# Editing a nanobody against an MmcQ/YjbR family protein

The starting design is a nanobody (VHH) that sits against a strand and adjoining loop of its target, an MmcQ/YjbR family DNA-binding protein from an Acidobacteriota bacterium. All structures and binding effects here are computed predictions, not experimental measurements.

Target sequence: MSYEAMRRLALALPGVEEGTCYGTPAWRVAGKLFARLREDGALVLRTDLDERERLMSSDPEAFYVTDHYLAYPWVLVRLSNVRRDRLRALIDSAWQRSAPKTLRADVGPRGKKA

Starting nanobody, numbered sequentially rather than by an antibody scheme: EVQLVESGGGLVQPGGSLRLSCAASGVTFGIVATGWFRQAPGKGREFVATHAKIGSGYRTNYADSVKGRFTISRDNAGNSVYLQMNSLRAEDTAVYYCLFEEARNIYTLITTNYWGQGTQVTVSS

In silico complex, binder last:
């Protein structure tokens, strides 16, 4: 996946605003960060600690974490190693974890709440 | 609260140049990044350029569509940011927004983005 393709997936979700987080592109919903791009091109994506461990175990070439994020519910994604359909699902899940109830109600529940 | 004043937009011919300016007032905490975004008619706001502090230095980043043509810079006091736009093309036509990112704690992912009101750039023959 390319940066531009990833960016379009994020902006397709309701209420998403593009800005910066420490000088690189970032995506927020209702002021809550759910994704940011790092200087090295990795995508930092909101998750939960259990899902992060599953992602890293199943596909360690695509998903990892650094010491900075270890205690926090973020996963790092190598965009070149993730297919569009998988990345879309992960971005949607990250958005769901940050979006206010009113925005989520328009599309209905997508599973258990985060 | 941070207040931003943008200037420098206008009408220019293809291949021409413009210099955008944005001045900030009301800064209480450190400005960790400045930048420019743009919004073309019927499109969403898109990233153009950033200038961010890294330790005692800084780093710039550019959208691929503007690399080699646009240059972001910041004054020594850090309260103004500029965008030098050269070799302008019709696809650069947009409202350009400056961005200032203020952070109270440099170790968290929680920062505040402040936006200007926008300045129109029109590239037309």
């Amino acid at each position: 996946m390319s940066y531009e393709a990833m960016r379009r997936l994020a902006l397709a979700l309701p209420g998403v605003e593009e800005g910066t987080c420490y000088g690189t592109p970032a995506w927020r919903v209702a002021g809550k960060l759910f994704a940011r791009l790092r200087e090295d091109g990795a995508l930092v994506l909101r998750t939960d600690l259990d899902e992060r461990e599953r992602l890293m175990s199943s596909d360690p070439e695509a998903f990892y974490v650094t010491d900075h994020y270890l205690a926090y519910p973020w996963v790092l994604v190598r965009l070149s190693n993730v297919r569009r359909d998988r990345l879309r699902a992960l971005i949607d899940s990250a958005w769901q974890r940050s979006a206010p109830k009113t925005l989520r109600a328009d599309v209905g529940p997508r599973g258990k709440k985060a | 609260e941070v207040q931003l004043v943008e200037s420098g937009g206008g009408l220019v011919q293809p291949g021409g140049s413009l210099r955008l300016s944005c001045a900030a007032s009301g800064v209480t905490f450190g400005i960790v990044a400045t930048g420019w975004f743009r919004q073309a008619p019927g499109k969403g706001r898109e990233f153009v350029a950033t200038h961010a502090k890294i330790g005692s230095g800084y780093r710039t980043n550019y959208a691929d569509s503007v690399k080699g043509r646009f240059t972001i810079s910041r004054d020594n006091a850090g309260n103004s940011v500029y965008l030098q736009m050269n070799s302008l093309r019709a696809e650069d036509t947009a409202v350009y927004y400056c961005l200032f990112e203020e952070a109270r704690n440099i170790y968290t992912l929680i920062t505040t983005n402040y936006w200007g009101q926008g300045t129109q750039v029109t590239v037309s023959s």

Most contacts come from the binder's CDR3. Glu101 hydrogen-bonds to target Thr20 and the backbone of Tyr22 and Gly23, while binder Asn105, Ile106 and Thr108 bond to that tyrosine through their backbones. Binder Leu109 rests among target Cys21, Tyr22, Leu33, Tyr69 and Trp74, and binder Thr111 and Asn113 hydrogen-bond to target Arg28. Framework Phe37 covers the target strand from Glu18 to Thr20. In CDR2, Thr50 meets target Gly23, and Arg59 forms a salt bridge with target Glu39.

Every edit is in the binder. Each mutant is built from and compared with the reference, the best design so far, which is initially the starting design.

## Mutant 1

With p.Asn113Asp, predicted affinity is lower. The CDR3 asparagine hydrogen-bonds to target Arg28 and the Thr20 backbone. Aspartate looks like a natural partner for arginine, although its side chain cannot donate a hydrogen bond. The mutant has no reliable docking, so contacts cannot explain the loss.

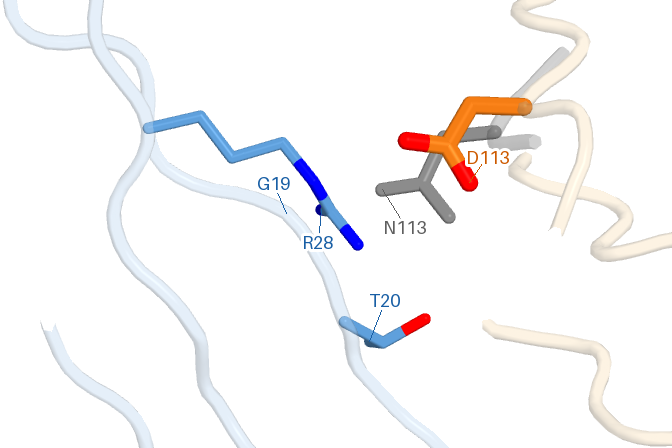
The p.Asn113Asp edit is overlaid on the reference pose, with the old side chain gray, the new one orange and target Gly19, Thr20 and Arg28 blue. Here and below, any dashes link polar atoms that lie close in one sampled model; only those that persist from model to model count as bonds in the text.

## Mutant 2

Combining p.Ala52Val, p.Ile110Met, p.Thr111Arg and p.Asn113Ser gives a predicted loss. Ala52 and Ile110 have little contact to give up, but Thr111 and Asn113 both bond to target Arg28. An arginine at 111 might repel that residue, though the complex is too uncertain to single out any edit.

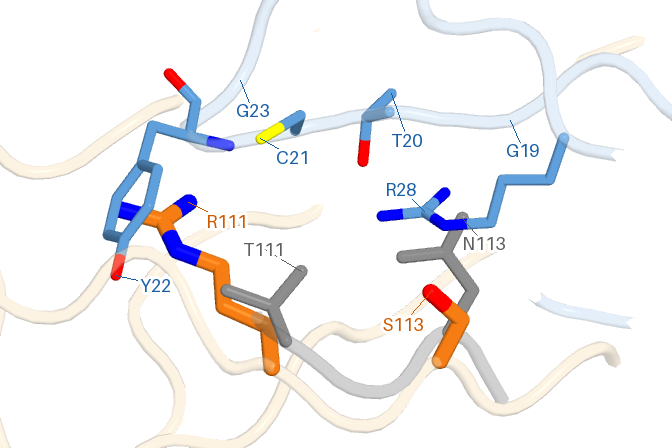
The p.Thr111Arg and p.Asn113Ser edits are overlaid on the reference pose near target Thr20, Tyr22 and Arg28.

## Mutant 3

The pair p.Arg59Gly and p.Glu101Ser lowers predicted affinity. Glycine cannot make the salt bridge to target Glu39, and serine is probably too short to span the target's Thr20 to Gly23 turn as glutamate does. Either could explain why no convincing complex emerges.

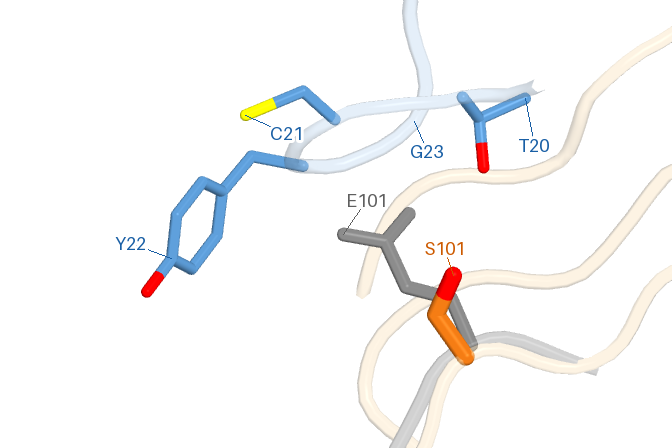
The p.Glu101Ser edit is overlaid on the reference pose beside target Thr20 through Gly23.

## Mutant 4

A predicted loss follows p.Arg59Thr with p.Asn113Asp, and the binder's placement is uncertain. Threonine removes the charge facing target Glu39. However, Asp113 is already unfavorable alone, so this says little about Arg59.

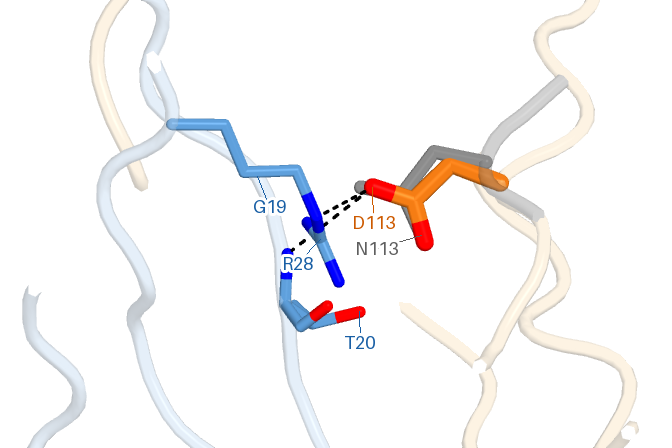
The p.Asn113Asp edit appears with target Gly19, Thr20 and Arg28.

## Mutant 5

For p.Ala103Glu, p.Ile106Pro, p.Thr108Gly and p.Asn113Asp together, predicted affinity is lower. Ile106 and Thr108 use their backbones to bond to target Tyr22. Proline restricts a backbone and glycine loosens it, so CDR3 may change shape. With Asp113 also present and no dependable model of the complex, the cause remains open.

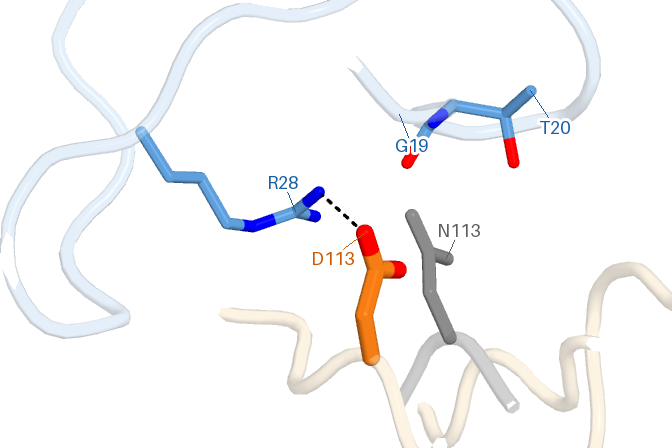
Target Gly19, Thr20 and Arg28 are drawn around p.Asn113Asp.

## Mutant 6

Pairing p.Asn105Arg with p.Asn113Asp leaves predicted affinity about unchanged. Here Asp113 forms a salt bridge with target Arg28 and keeps the Thr20 backbone bond, and binder Asn61 gains a bond to target Gly23. Meanwhile, target Tyr22 loses its bonds to binder positions 105 and 106 and its packing with Leu109. These changes may cancel. Aspartate can fit at 113 in this context, but the reference stays.

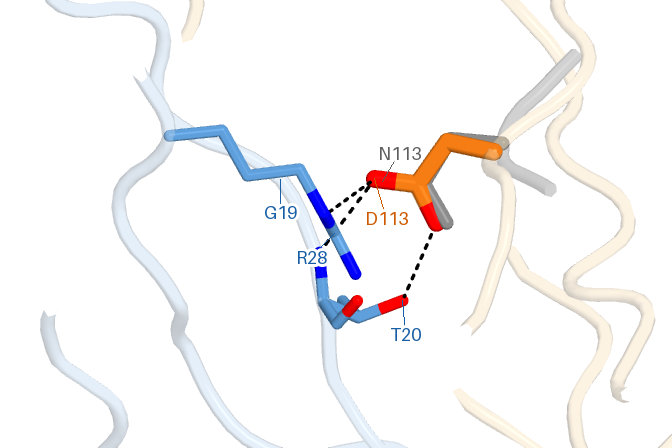
This close-up shows p.Asn113Asp with target Gly19, Thr20 and Arg28.

## Mutant 7

Together, p.Phe29Ser and p.Thr108Phe give a predicted gain. Position 108 trades its backbone bond to target Tyr22 for packing against Tyr72, a loop residue in an aromatic patch that should suit phenylalanine. Binder Asn61 and Asn113 add hydrogen bonds to target Gly23 and Thr20, respectively. Position 29, in CDR1, makes no lasting contact either way, so Phe108 is the likelier contributor, though it is not tested alone. Both edits enter the reference.

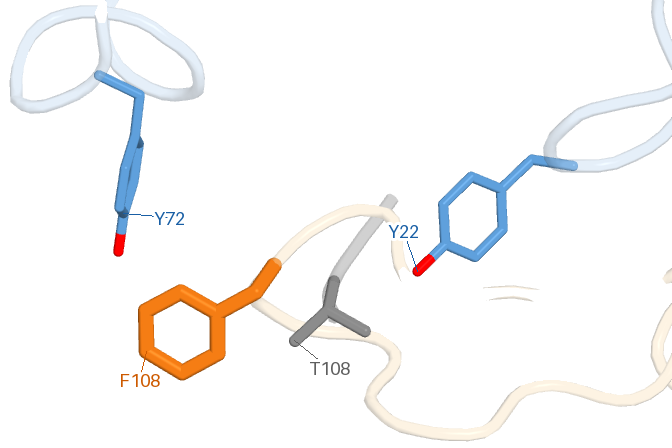
The p.Thr108Phe edit is shown with target Tyr22 and Tyr72.

## Mutant 8

On its own, p.Glu101Asn causes a large predicted loss, with no credible docking. Glutamate lies against target Thr20 and Cys21 and bonds to Thr20 and the backbone of Tyr22 and Gly23. A carboxylate is well suited to accepting bonds from the backbone NH groups of a turn. The shorter, neutral asparagine presumably cannot reproduce this.

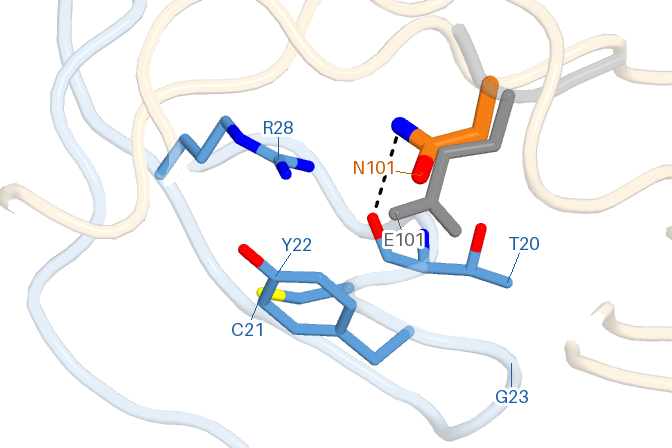
The p.Glu101Asn edit appears with target Thr20 through Gly23 and Arg28.

## Mutant 9

Predicted affinity is essentially level after p.Asn113Leu. Leucine gives up the hydrogen bonds to target Thr20 and Arg28 and lies against Gly19, whose lack of a side chain leaves the strand accessible. Binder Ala103 and Tyr107 also settle against target Tyr22 and Tyr72, respectively. Packing seems able to replace the polar contacts, but the edit is not kept.

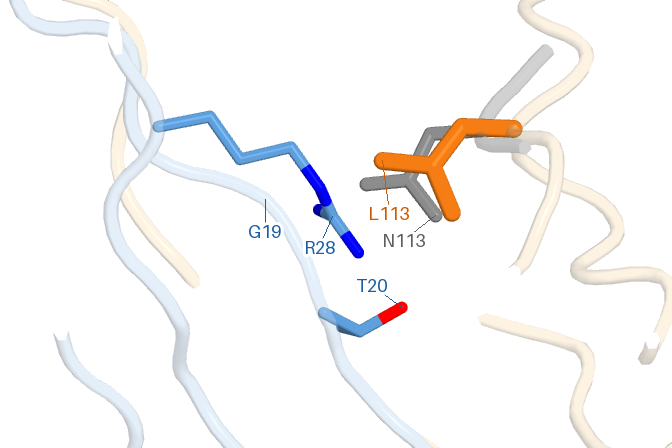
Target Gly19, Thr20 and Arg28 accompany p.Asn113Leu.

## Mutant 10

With p.Glu101Ile, predicted affinity is far lower and the binding mode is unresolved. Isoleucine could offer nonpolar surface to target Cys21, but its side chain cannot hydrogen-bond to the turn. Packing alone appears insufficient here.

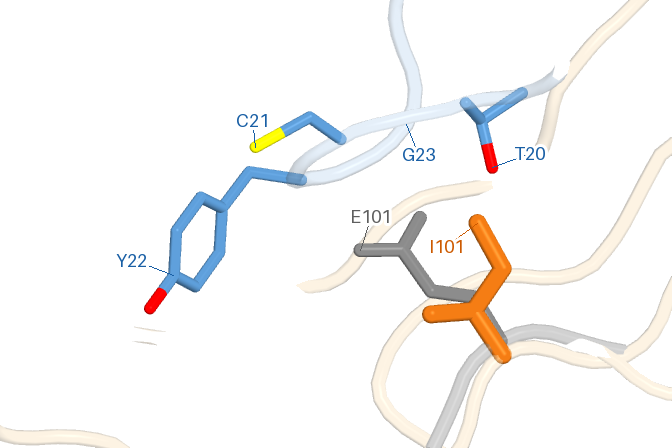
The p.Glu101Ile edit is overlaid on the reference pose near target Thr20 through Gly23.

## Mutant 11

The edits p.Thr50Ser, p.Glu101Thr, p.Asn105Ile and p.Ile110Thr produce a large predicted loss and no trustworthy complex. Thr50 bonds to target Gly23, while Asn105 and Ile110 make little contact in the reference. Given the single edits at 101, losing glutamate is probably enough to explain the result.

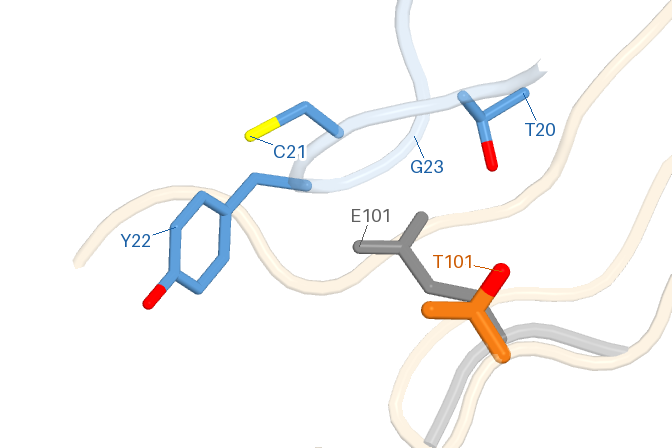
The p.Glu101Thr edit is overlaid on the reference pose beside target Thr20 through Gly23.

## Mutant 12

Predicted affinity is higher with p.Leu99Ile and p.Ala103Glu. Isoleucine keeps leucine's contact with target Thr20, although binder Asn113 loses one bond to that residue. Whereas Ala103 has no persistent contact, glutamate reaches target Tyr22, lying against it and forming a hydrogen bond. Its aliphatic stem and polar tip plausibly complement the ring and hydroxyl, but the two edits are not separated. Both are carried forward.

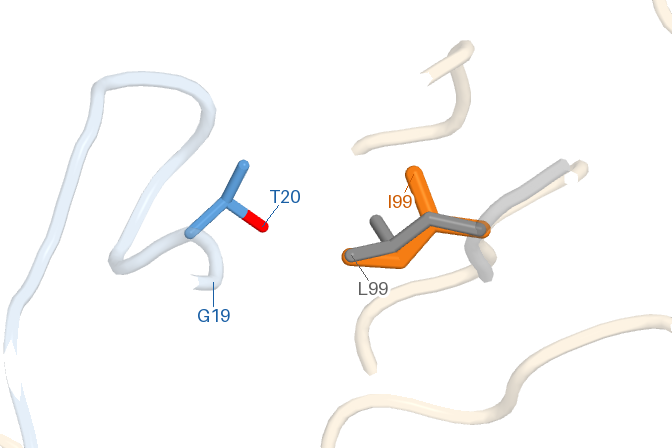
The p.Leu99Ile edit is drawn with target Gly19 and Thr20.

## Mutant 13

Introducing p.Ile99Tyr, p.Asn105Trp, p.Ile106Asn and p.Asn113Gln brings a predicted loss. Tyr99 and Gln113 add hydrogen bonds to target Thr20, and Gln113 also rests against Gly19 and Arg28. However, Trp105 finds no partner, and Asn106 loses isoleucine's packing with target Tyr22 and His68. Binder Phe47 leaves target Pro25, and binder Thr50 and Asn61 lose their bonds to Gly23. The local additions may come at the expense of the wider fit.

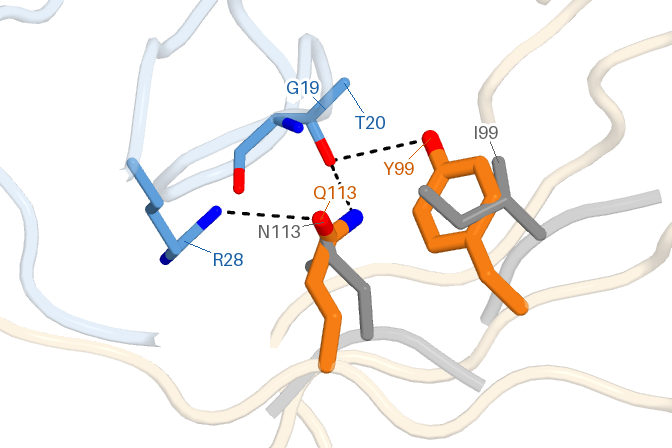
The p.Asn113Gln and p.Ile99Tyr edits appear with target Gly19, Thr20 and Arg28.

## Mutant 14

Predicted affinity is much lower for p.Val32Met, p.Glu103Val, p.Leu109Val and p.Thr111Ile. All four original residues touch target Tyr22. The replacements cannot make the side-chain hydrogen bonds of Glu103 and Thr111, and Val109 may fall short of target Leu33, Tyr69 and Trp74. Without a reliable docking, these possibilities cannot be told apart.

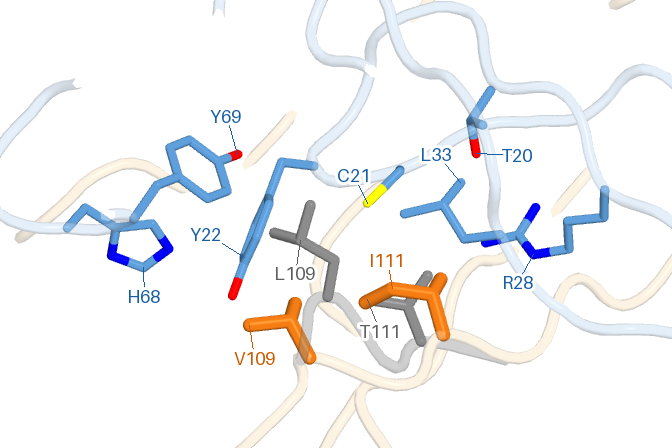
The p.Leu109Val and p.Thr111Ile edits are shown with target residues including Tyr22, Arg28, Leu33 and Tyr69.

## Mutant 15

The set p.Thr34Ser, p.Tyr107Glu, p.Ile110Tyr and p.Asn113Leu yields a predicted gain. Leu113 replaces hydrogen bonds with packing against target Gly19 and Thr20, while binder Ile99 and Trp115 lose their contacts with that strand. Framework Phe47 gains a backbone bond to target Glu18. Glu107 gives up tyrosine's contacts with target His68 and Tyr72, and positions 34 and 110 stay out of regular contact. Leu113 alone was neutral earlier, and the contacts do not clearly explain this gain. All four edits join the reference.

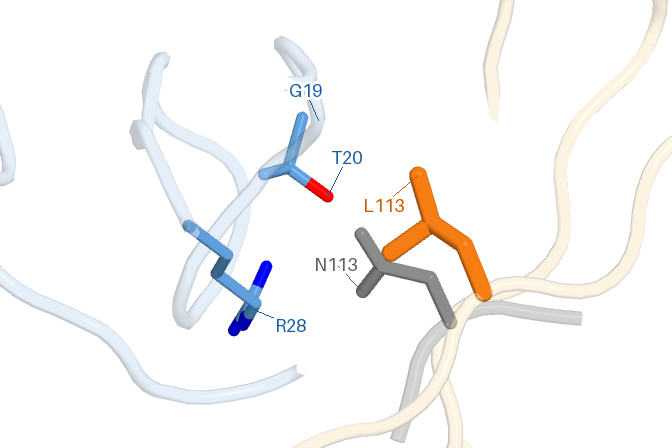
This view shows p.Asn113Leu beside target Gly19, Thr20 and Arg28.

## Mutant 16

A large predicted loss accompanies p.Glu101Gln with p.Leu109Ile, and no clear binding mode remains. Both edits look conservative. Yet glutamine removes the charge facing the target's turn, and isoleucine branches closer to the backbone, which may spoil the fit against target Cys21, Leu33 and Trp74. Either could be responsible.

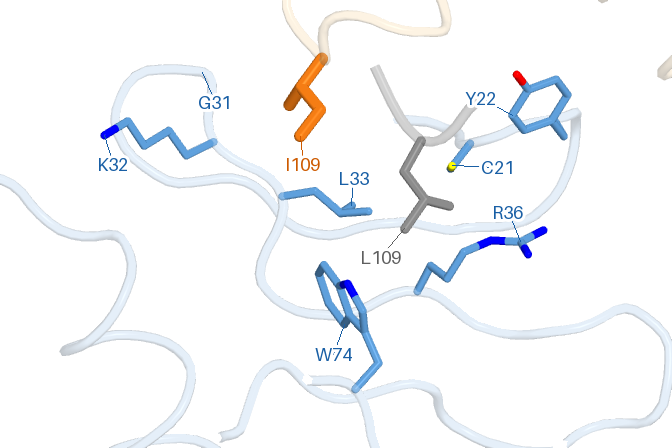
The p.Leu109Ile edit is overlaid on the reference pose among target residues including Cys21, Tyr22, Leu33 and Trp74.

## Mutant 17

The single edit p.Ile54Val raises predicted affinity. This CDR2 isoleucine only grazes target Glu39, and valine makes no sustained contact. Elsewhere, binder Thr111 gains a backbone bond to target Arg28. A small shift in seating might be responsible, since local contacts offer no explanation. Val54 is kept.

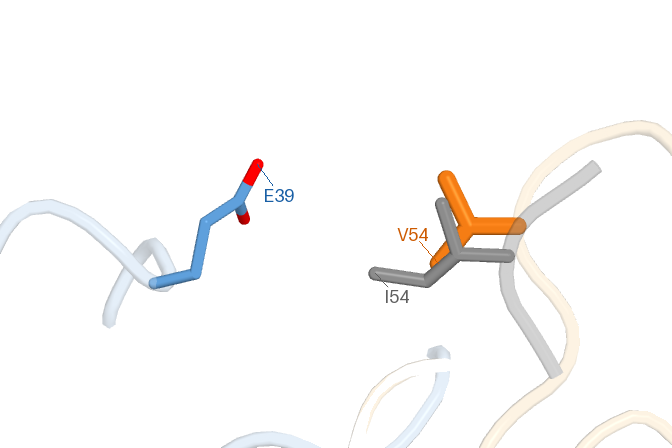
The p.Ile54Val edit is shown with target Glu39.

## Mutant 18

With p.Val32Tyr, p.Glu103Met, p.Phe108Ile and p.Thr111Trp, predicted affinity is far lower. Larger residues at 32 and 111 could crowd target Tyr22, and methionine lacks glutamate's polar tip. Isoleucine also removes the ring that lies against target His68, Tyr69, Tyr72 and Trp74. The docking is too doubtful to apportion the loss.

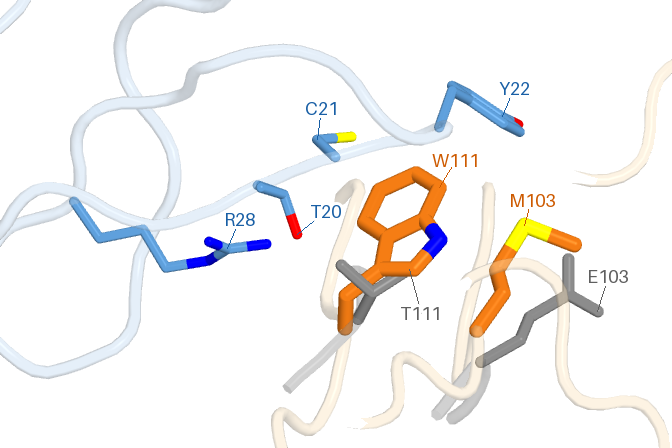
The p.Thr111Trp and p.Glu103Met edits appear with target Thr20, Cys21, Tyr22 and Arg28.

## The final design

Mutant 17 is the best design, with a confidently modelled interface and far higher predicted affinity than the start. It carries p.Phe29Ser, p.Thr34Ser, p.Ile54Val, p.Leu99Ile, p.Ala103Glu, p.Tyr107Glu, p.Thr108Phe, p.Ile110Tyr and p.Asn113Leu.

Final sequence: EVQLVESGGGLVQPGGSLRLSCAASGVTSGIVASGWFRQAPGKGREFVATHAKVGSGYRTNYADSVKGRFTISRDNAGNSVYLQMNSLRAEDTAVYYCIFEEERNIEFLYTTLYWGQGTQVTVSS

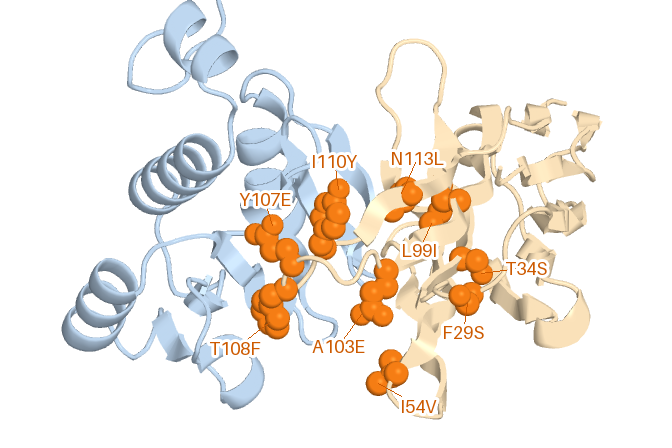
The whole final complex shows the target in pale blue, the binder in pale orange and side chains differing from the start as orange spheres.

## What this target wants

The predictions most clearly favor glutamate at binder position 101, bonding to the target's Thr20 to Gly23 turn. Every mutant replacing it shows a predicted loss, including those that change nothing else. Binder Thr50 and Asn61 support it by bonding to target Gly23.

Other preferences rest on combined edits and are less certain. The favored designs place an aromatic Phe108 against target His68, Tyr69, Tyr72 and Trp74, with Leu109 reaching toward Leu33. Around target Tyr22, they use a compact Val32, a long polar Glu103 and a small polar Thr111, which also bonds to target Arg28. Binder Phe37 and Phe47 cover the strand around target Thr20, and Arg59 remains against Glu39. Position 113 accommodates either asparagine's hydrogen bonds or leucine's packing.

The predictions discourage replacing Glu101, putting bulky or positive residues at 111, and swapping Leu109 for a beta-branched residue. They also caution against adding polar contacts at the expense of the wider fit: even the salt bridge from Asp113 to target Arg28 comes with no predicted gain.